Researcher: The target is a ubiquitin-like protease family profile domain-containing protein from Araneidae, the orb-weaver spiders, and may be one domain of it.

Target sequence: MIKEKGFRGVFTIDALPKQMRKFENGVINFDISTGPGTHWVCYYNDPKYEFVEYFDSFGEYEYEGIKFKEGDFPKNIVKYLKTSKKEIRYNSSFLQQPTSVKCGLFCMKYISERNKGKSPVEVLYSFTQEPSAYNENLVLNK

Starting minibinder sequence: DKYNLDDNFDIVVLEAEEDESHFLILDKQGNLKAFVNAYVDDDDGEIKAEVFPAPGVSEDDKAKYGDGSIEAMKRFREEARQ

Modelled complex:
Amino acid sequence: MIKEKGFRGVFTIDALPKQMRKFENGVINFDISTGPGTHWVCYYNDPKYEFVEYFDSFGEYEYEGIKFKEGDFPKNIVKYLKTSKKEIRYNSSFLQQPTSVKCGLFCMKYISERNKGKSPVEVLYSFTQEPSAYNENLVLNK
Amino acid sequence: DKYNLDDNFDIVVLEAEEDESHFLILDKQGNLKAFVNAYVDDDDGEIKAEVFPAPGVSEDDKAKYGDGSIEAMKRFREEARQ
């Protein structure tokens, strides 16, 4: 049974709510132009912290010289996260193997561990800081 | 908390409210097949589903995940009114 406290929903980047709640988390779906056609990221807004968290299992990356255009790359996500009126903190490390389709599982692992009381740093460093079979196995639901 | 509407997948509740529910669709090995938002449509009062499938999910399976989630939400709503 997976039940996540504060889970608000899954949203496309053009259908995000207007205002971040004091405590909420959720999954955002958007396409990566060169990937499998669907990519998921998540966010976590913890009232105990002075920042809102953004988690992308691919971290910051540029694939084969292609960048998302400024207007298309997640300005709607940034706009939504800024409604928290907090600093946005995000992971830079590339955690997921690029051939894997587990980005949603990475998101749910992040949310689940945060809801168990682990800090952002504790959750992020539970992953190897590069793609690995260990990370791929860590996010499987069993 | 799981609904076995098909031998090939489980429907797992992430969050359930009176008019909106969120589900995770897993295969029998625990791989994520979809997220589903199920909700009461304000225009006709019917329960609808928006399915966000993982890569490689067929249109037939996507439809099954949606239908199963609608049924799961109907069951939750009936239980809540007792």

Where does the binder sit?

Modeller: On a largely hydrophobic patch: target strand residues V10, V27 and W40, beside helix residues G104, L105 and M108. Target loops add E4, F7, R8 and V101. The structures and changes in binding described here are all predictions, not measurements. Each design is compared with the working design, the best so far.

Researcher: Binder loop residue L32 rests against target W40, G104 and L105. What does L32Q do?

Modeller: Computed binding goes down, with no reliable placement of the binder. A flexible, polar amide probably suits this nonpolar surface less well than leucine.

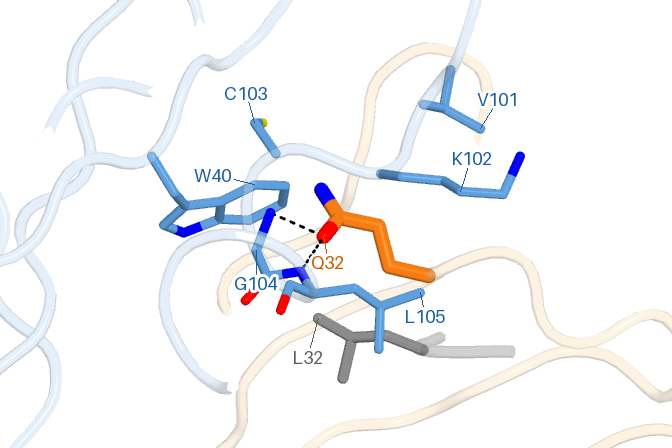
L32Q beside target W40, G104 and L105, with the old side chain gray, the new one orange and target residues blue. Here and below, any dashes link polar atoms that lie close in one sampled model; some don't hold up in repeat predictions, and the text doesn't count them.

Researcher: And F35K/P53L? F35, on the binder's third strand, contacts target V10, V27, W40, G104 and M108, while P53 grazes target T38 and W40.

Modeller: The design ranks far lower, and its bound arrangement is uncertain. Putting a charge into that hydrophobic patch is the likely cost, though losing proline may contribute.

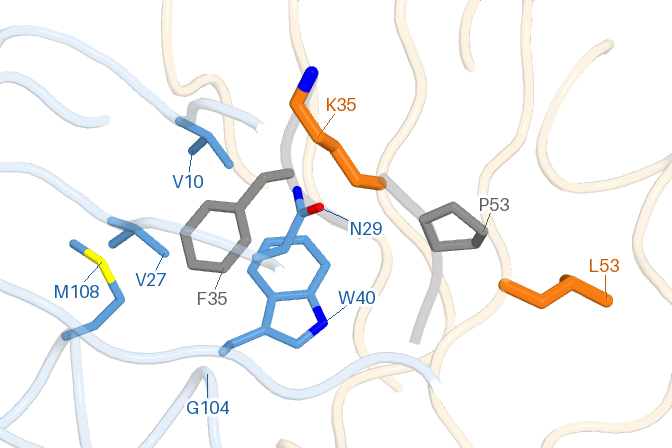
F35K/P53L with target V10, V27, W40 and M108.

Researcher: D1S changes the binder's first residue, which lies against target M1.

Modeller: Computed binding is essentially unchanged. Serine makes no lasting contact, suggesting that the one with M1 matters little. The start remains the working design.

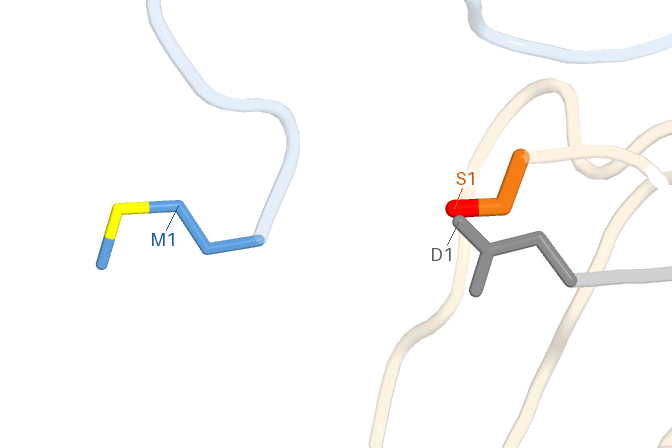
D1S with target M1.

Researcher: What about L14V/L26V? L14, on the binder's first strand, has a backbone-to-backbone hydrogen bond with target E4 and touches target F7 and M108. Binder L26 has no consistent partner.

Modeller: It ranks about level and is not carried forward. V14 keeps those contacts and also leans on E4, while V26 still has no regular contact. A smaller branched hydrophobe seems adequate at 14.

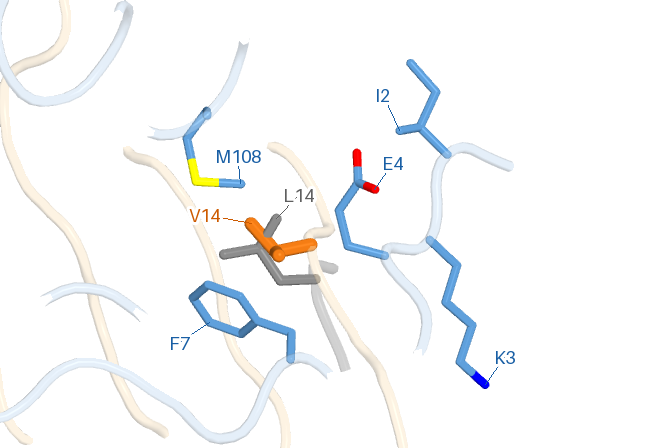
L14V with target E4, F7 and M108.

Researcher: L14N/F52I changes that same leucine along with F52, on the binder's fourth strand, which touches target V10.

Modeller: The modelled interaction gets weaker, leaving no dependable structure. Asparagine may be too polar for target F7 and M108, or isoleucine may cover V10 less well. The effects cannot be separated.

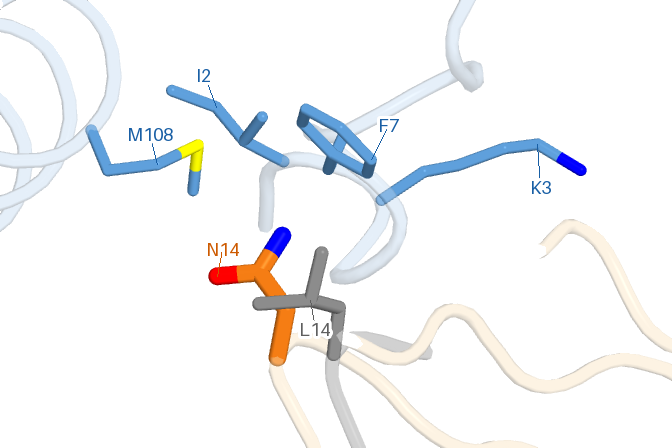
L14N with target F7 and M108.

Researcher: L32V/A54R alters two binder loop residues that both touch target W40. How does it fare?

Modeller: It ranks lower, and the new contacts cannot be read with confidence. Valine may fall short of the surface leucine reaches, and arginine may be too long for the space beside W40.

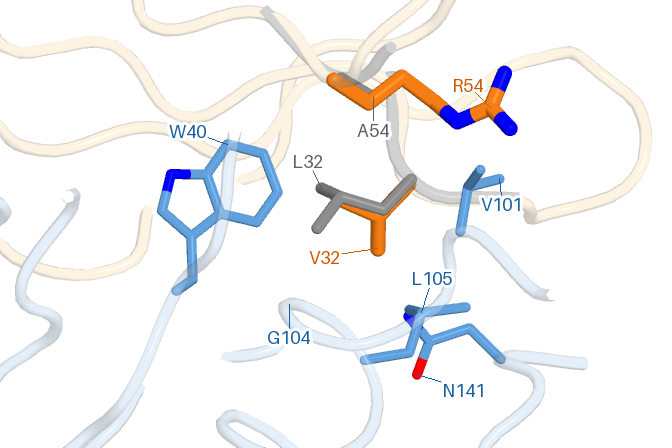
L32V/A54R laid onto the earlier design's pose, with target W40, V101, G104 and L105.

Researcher: What if L32Y replaces the leucine facing target W40, G104 and L105?

Modeller: Computed binding drops sharply, and the binder has no settled position. Tyrosine's large ring and hydroxyl may not fit so close to the target helix.

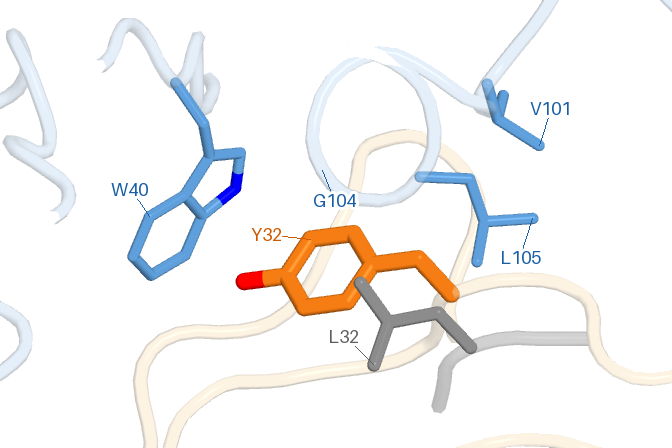
L32Y with target W40, V101, G104 and L105.

Researcher: In E15A/A54N, the binder's first-strand glutamate only skims target K3, E4 and F7, and its loop alanine touches target W40. What happens?

Modeller: The modelled interaction gets much stronger, and this becomes the working design. A15 sits against target F7, and N54 hydrogen-bonds to the backbone of target V101. Binder F52 picks up contact with W40 as L32 loses it. Removing a negative charge near E4 could help, as could the new hydrogen bond, but neither mutation is seen alone.

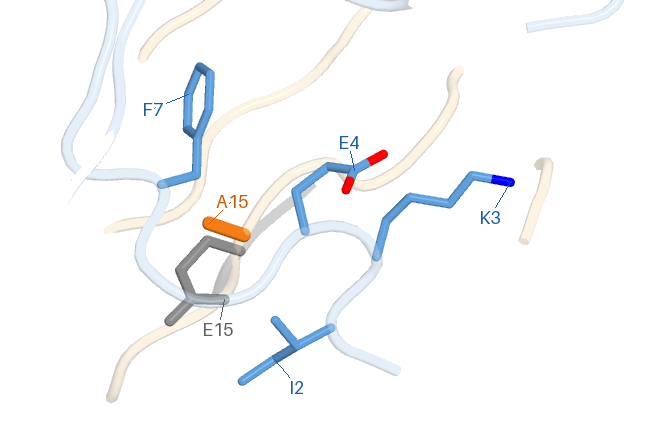
E15A with target K3, E4 and F7.

Researcher: From there, L14I/N54E? Binder L14 now pairs its backbone with target K3 and E4 and touches F7 and M108. N54 has its bond to target V101.

Modeller: Computed binding holds steady, so the working design stays. I14 retains the E4 bond and hydrophobic contacts, though not the K3 bond. E54 hydrogen-bonds to target W40. Binder V13 gains contact with target M1 and N37 with target V10, while P55 leaves target V101. These exchanges may roughly cancel.

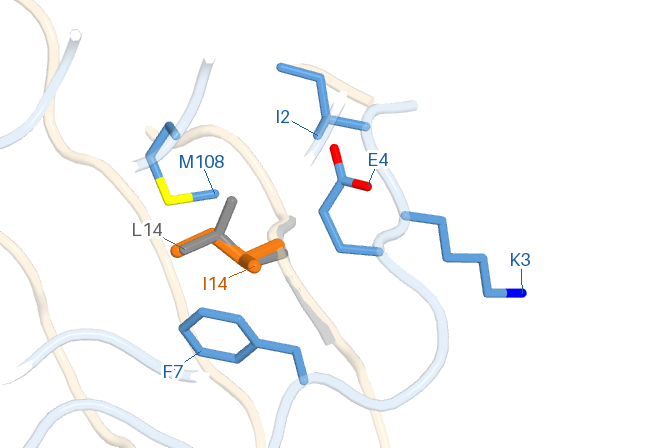
L14I with target K3, E4, F7 and M108.

Researcher: L14W/H22M changes the leucine beside target F7 and M108, plus the binder's second-strand histidine, which lies along target F7, R8 and G9 and bonds to R8's backbone.

Modeller: That design ranks far lower, without a trustworthy bound structure. Tryptophan may crowd the strand pairing, and methionine lacks histidine's ring and hydrogen-bond donor. Either could be responsible.

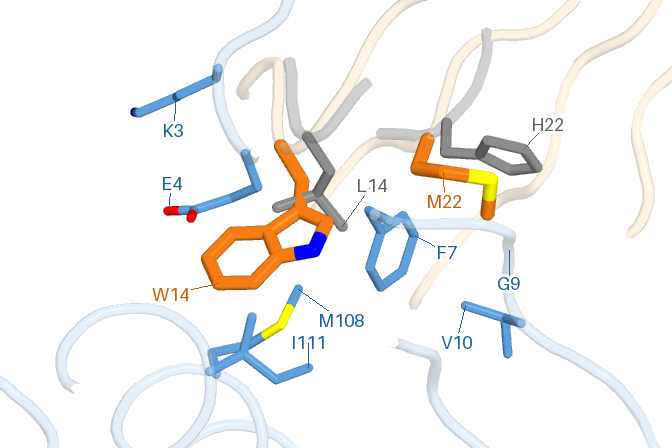
L14W/H22M with target E4, F7, G9 and M108.

Researcher: How about N54F alone, replacing the asparagine bonded to target V101?

Modeller: Computed binding falls steeply, and no clear arrangement emerges. Phenylalanine's side chain cannot make that hydrogen bond and is probably too bulky here.

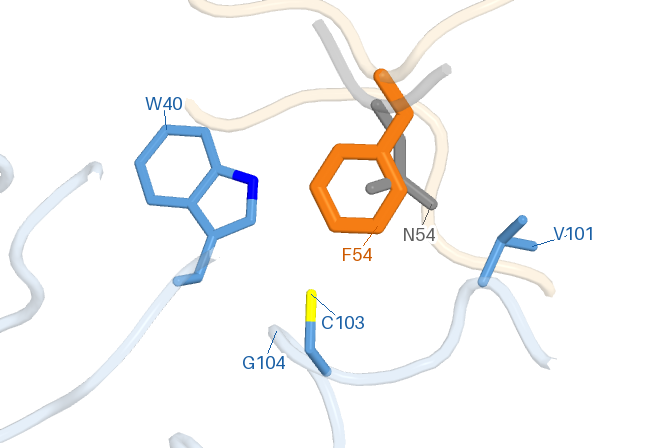
N54F with target W40, V101 and G104.

Researcher: F52M/N54Y changes the same asparagine and binder F52, which now covers target V10, T12 and W40.

Modeller: The modelled interaction gets much weaker, with the binder's placement unresolved. Together with N54F, this suggests that large rings fit poorly at 54, although losing the flat ring at 52 may also hurt.

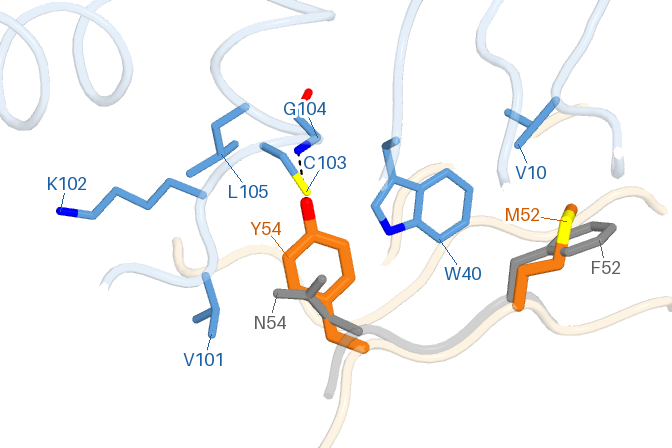
F52M/N54Y with target V10, W40 and V101.

Researcher: A16, on the binder's first strand, just brushes target I2. What does A16I do?

Modeller: The ranking hardly moves, and alanine stays. Isoleucine reaches target M1, but contact with the end of that chain again seems to count for little.

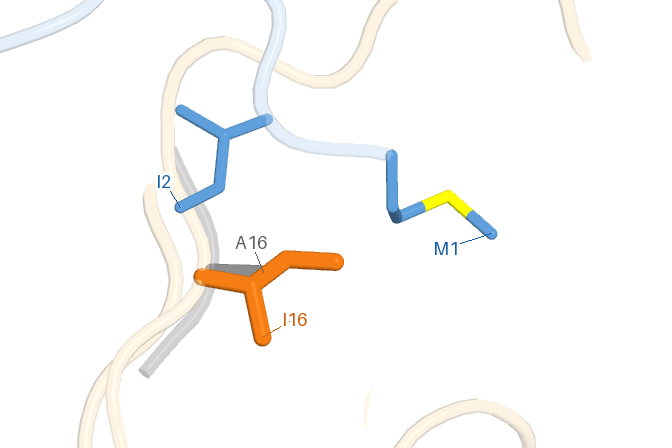
A16I with target M1 and I2.

Researcher: And L14M/F35V? Both binder residues touch target M108, with L14 also against target F7, and F35 over the V10, V27 and W40 patch.

Modeller: Computed binding goes down a long way, and the contacts are uncertain. Valine probably leaves much of phenylalanine's space empty, though methionine's share of the loss is unknown.

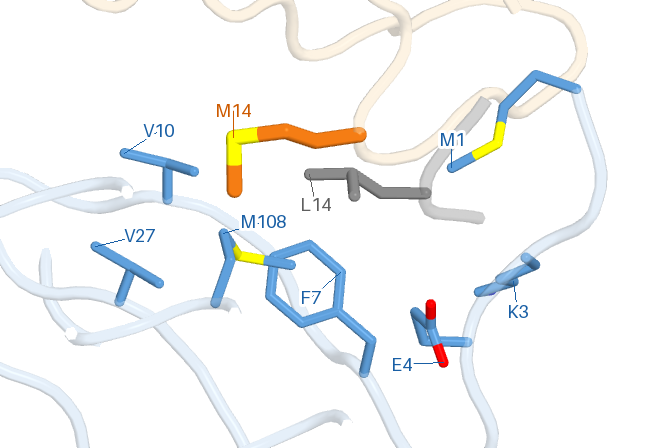
L14M with target E4, F7 and M108.

Researcher: L14I/F76L changes the leucine facing target F7 and M108, and a binder helix residue that scarcely reaches target M1.

Modeller: This ranks higher and becomes the working design. I14 keeps the backbone bond to target E4, drops the one to K3, and fits against E4, F7 and M108. L76 remains marginal. Binder H22 loses its packing against target R8, and P55 against target V101. Isoleucine's preference for strands may help, but L14I gives no gain alongside N54E, and the contacts do not explain the improvement.

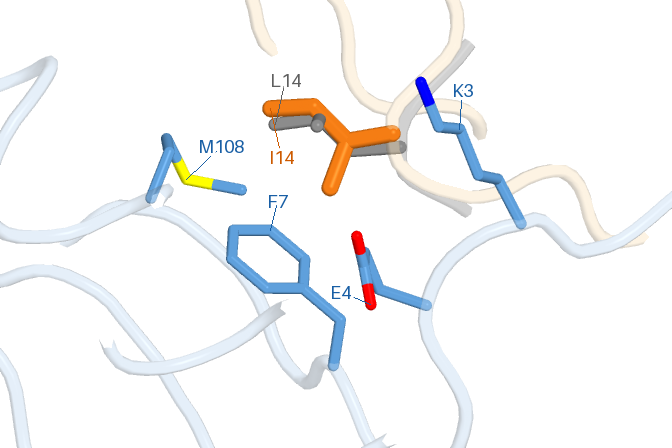
L14I with target K3, E4, F7 and M108.

Researcher: What about A16I/E20Q? Binder A16 lightly touches target M1 and I2, and E20, on the second strand, grazes target R8.

Modeller: The modelled interaction is much the same, and neither mutation is kept. I16 finds no regular partner and Q20 still only grazes R8, so both positions appear peripheral.

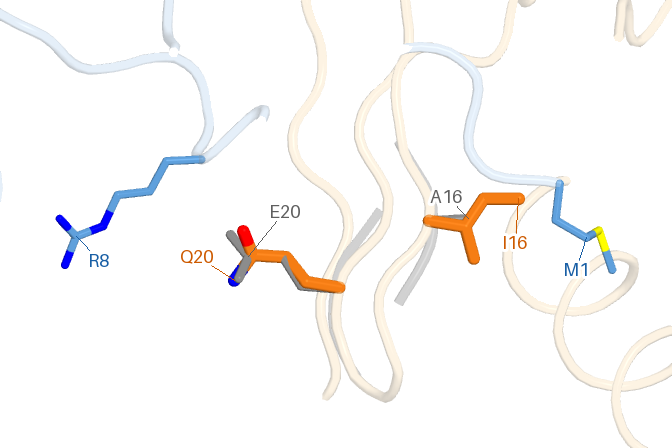
A16I/E20Q with target M1 and R8.

Researcher: Binder L32 now touches target G104 and L105. What does L32H do?

Modeller: Computed binding goes up, making this the working design. H32 lies against target W40 and L105. Binder N37 gains packing against target V10, while N54 loses its bond to target V101. Histidine's compact ring may meet tryptophan better than glutamine's amide does, without tyrosine's bulk. Those other mutations sit in the starting sequence, however, so the comparison is imperfect.

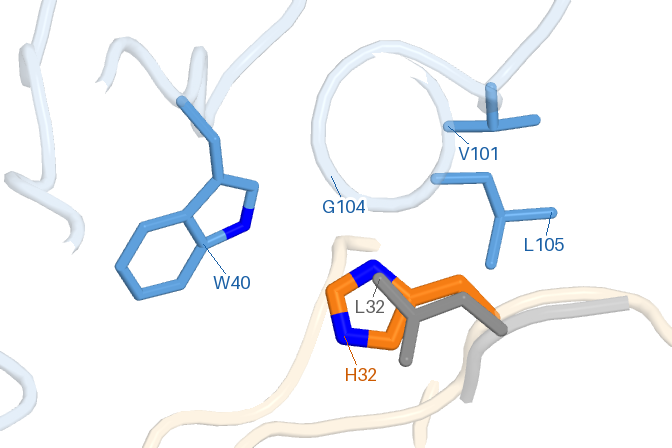
L32H with target W40, V101, G104 and L105.

Researcher: And F52E, at the binder phenylalanine spanning target V10, T12 and W40?

Modeller: It ranks far lower, with no convincing placement. Glutamate removes the aromatic face and probably pays heavily for bringing a charge onto a mostly nonpolar surface.

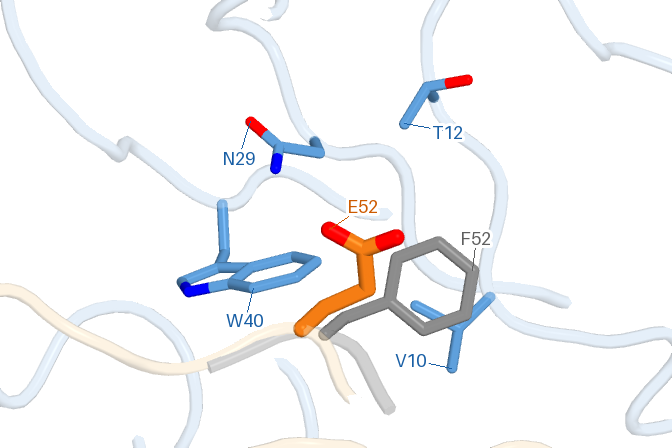
F52E with target V10, T12 and W40.

Researcher: In H22V/H32L, binder H22 starts against target F7 and G9, and H32 against target W40 and L105. How does that compare?

Modeller: The modelled interaction gets weaker. V22 touches only F7, and L32 trades W40 for target G104. Binder N54 regains its bond to target V101, while N37 loses its packing against target V10. Undoing L32H probably explains some of the decline, and the lost G9 contact may add to it.

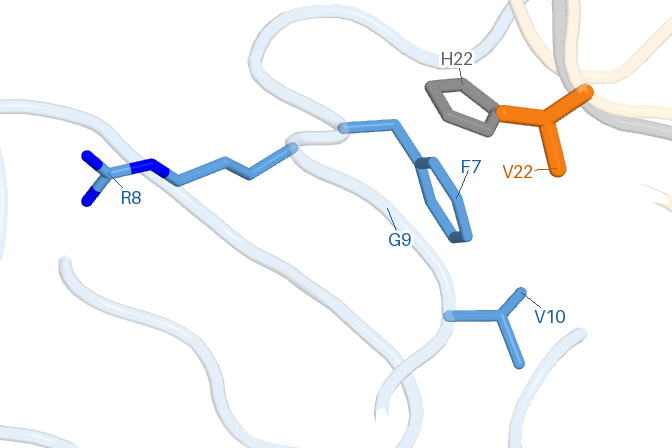
H22V with target F7, R8 and G9.

Researcher: Which design ranks highest overall?

Modeller: The one carrying L14I/E15A/L32H/A54N/F76L. Its predicted binding is far stronger than the start's, and its interface is modelled with confidence.

Final sequence: DKYNLDDNFDIVVIAAEEDESHFLILDKQGNHKAFVNAYVDDDDGEIKAEVFPNPGVSEDDKAKYGDGSIEAMKRLREEARQ

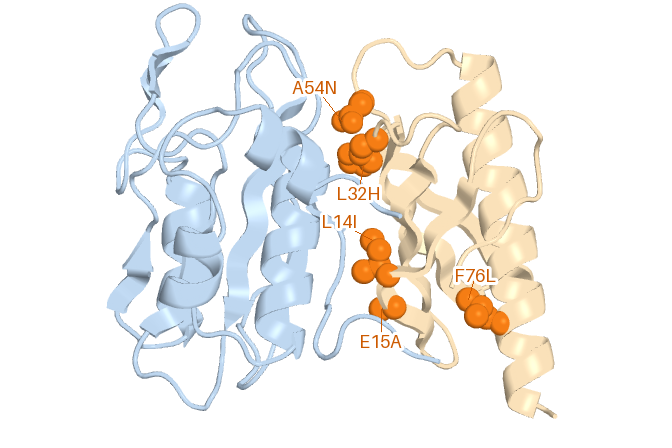
The whole final complex, with the target pale blue, the binder pale orange and side chains that differ from the start as orange spheres.

Researcher: What does this target want from a binder?

Modeller: The predictions favor an aromatic core, with binder F35 over target V10, V27, W40, G104 and M108, and binder F52 over target V10, T12 and W40. Nearby, binder N37 hydrogen-bonds to V10's backbone. On the first strand, they favor a branched hydrophobe at 14, its backbone paired with target E4. Binder A15 and H22 join it around target F7.

In the binder's loops, they favor histidine's small ring at 32 and a modest polar side chain at 54, where the final asparagine hydrogen-bonds to target W40. The gains involving 14, 15, 54 and 76 come from paired mutations, so individual credit remains uncertain.

They disfavor charge in the aromatic core and large rings at 32 or 54. Designs that shrink 35, or put asparagine or tryptophan at 14, also rank lower, though each carries another mutation. Extra contact with target M1 offers little predicted benefit.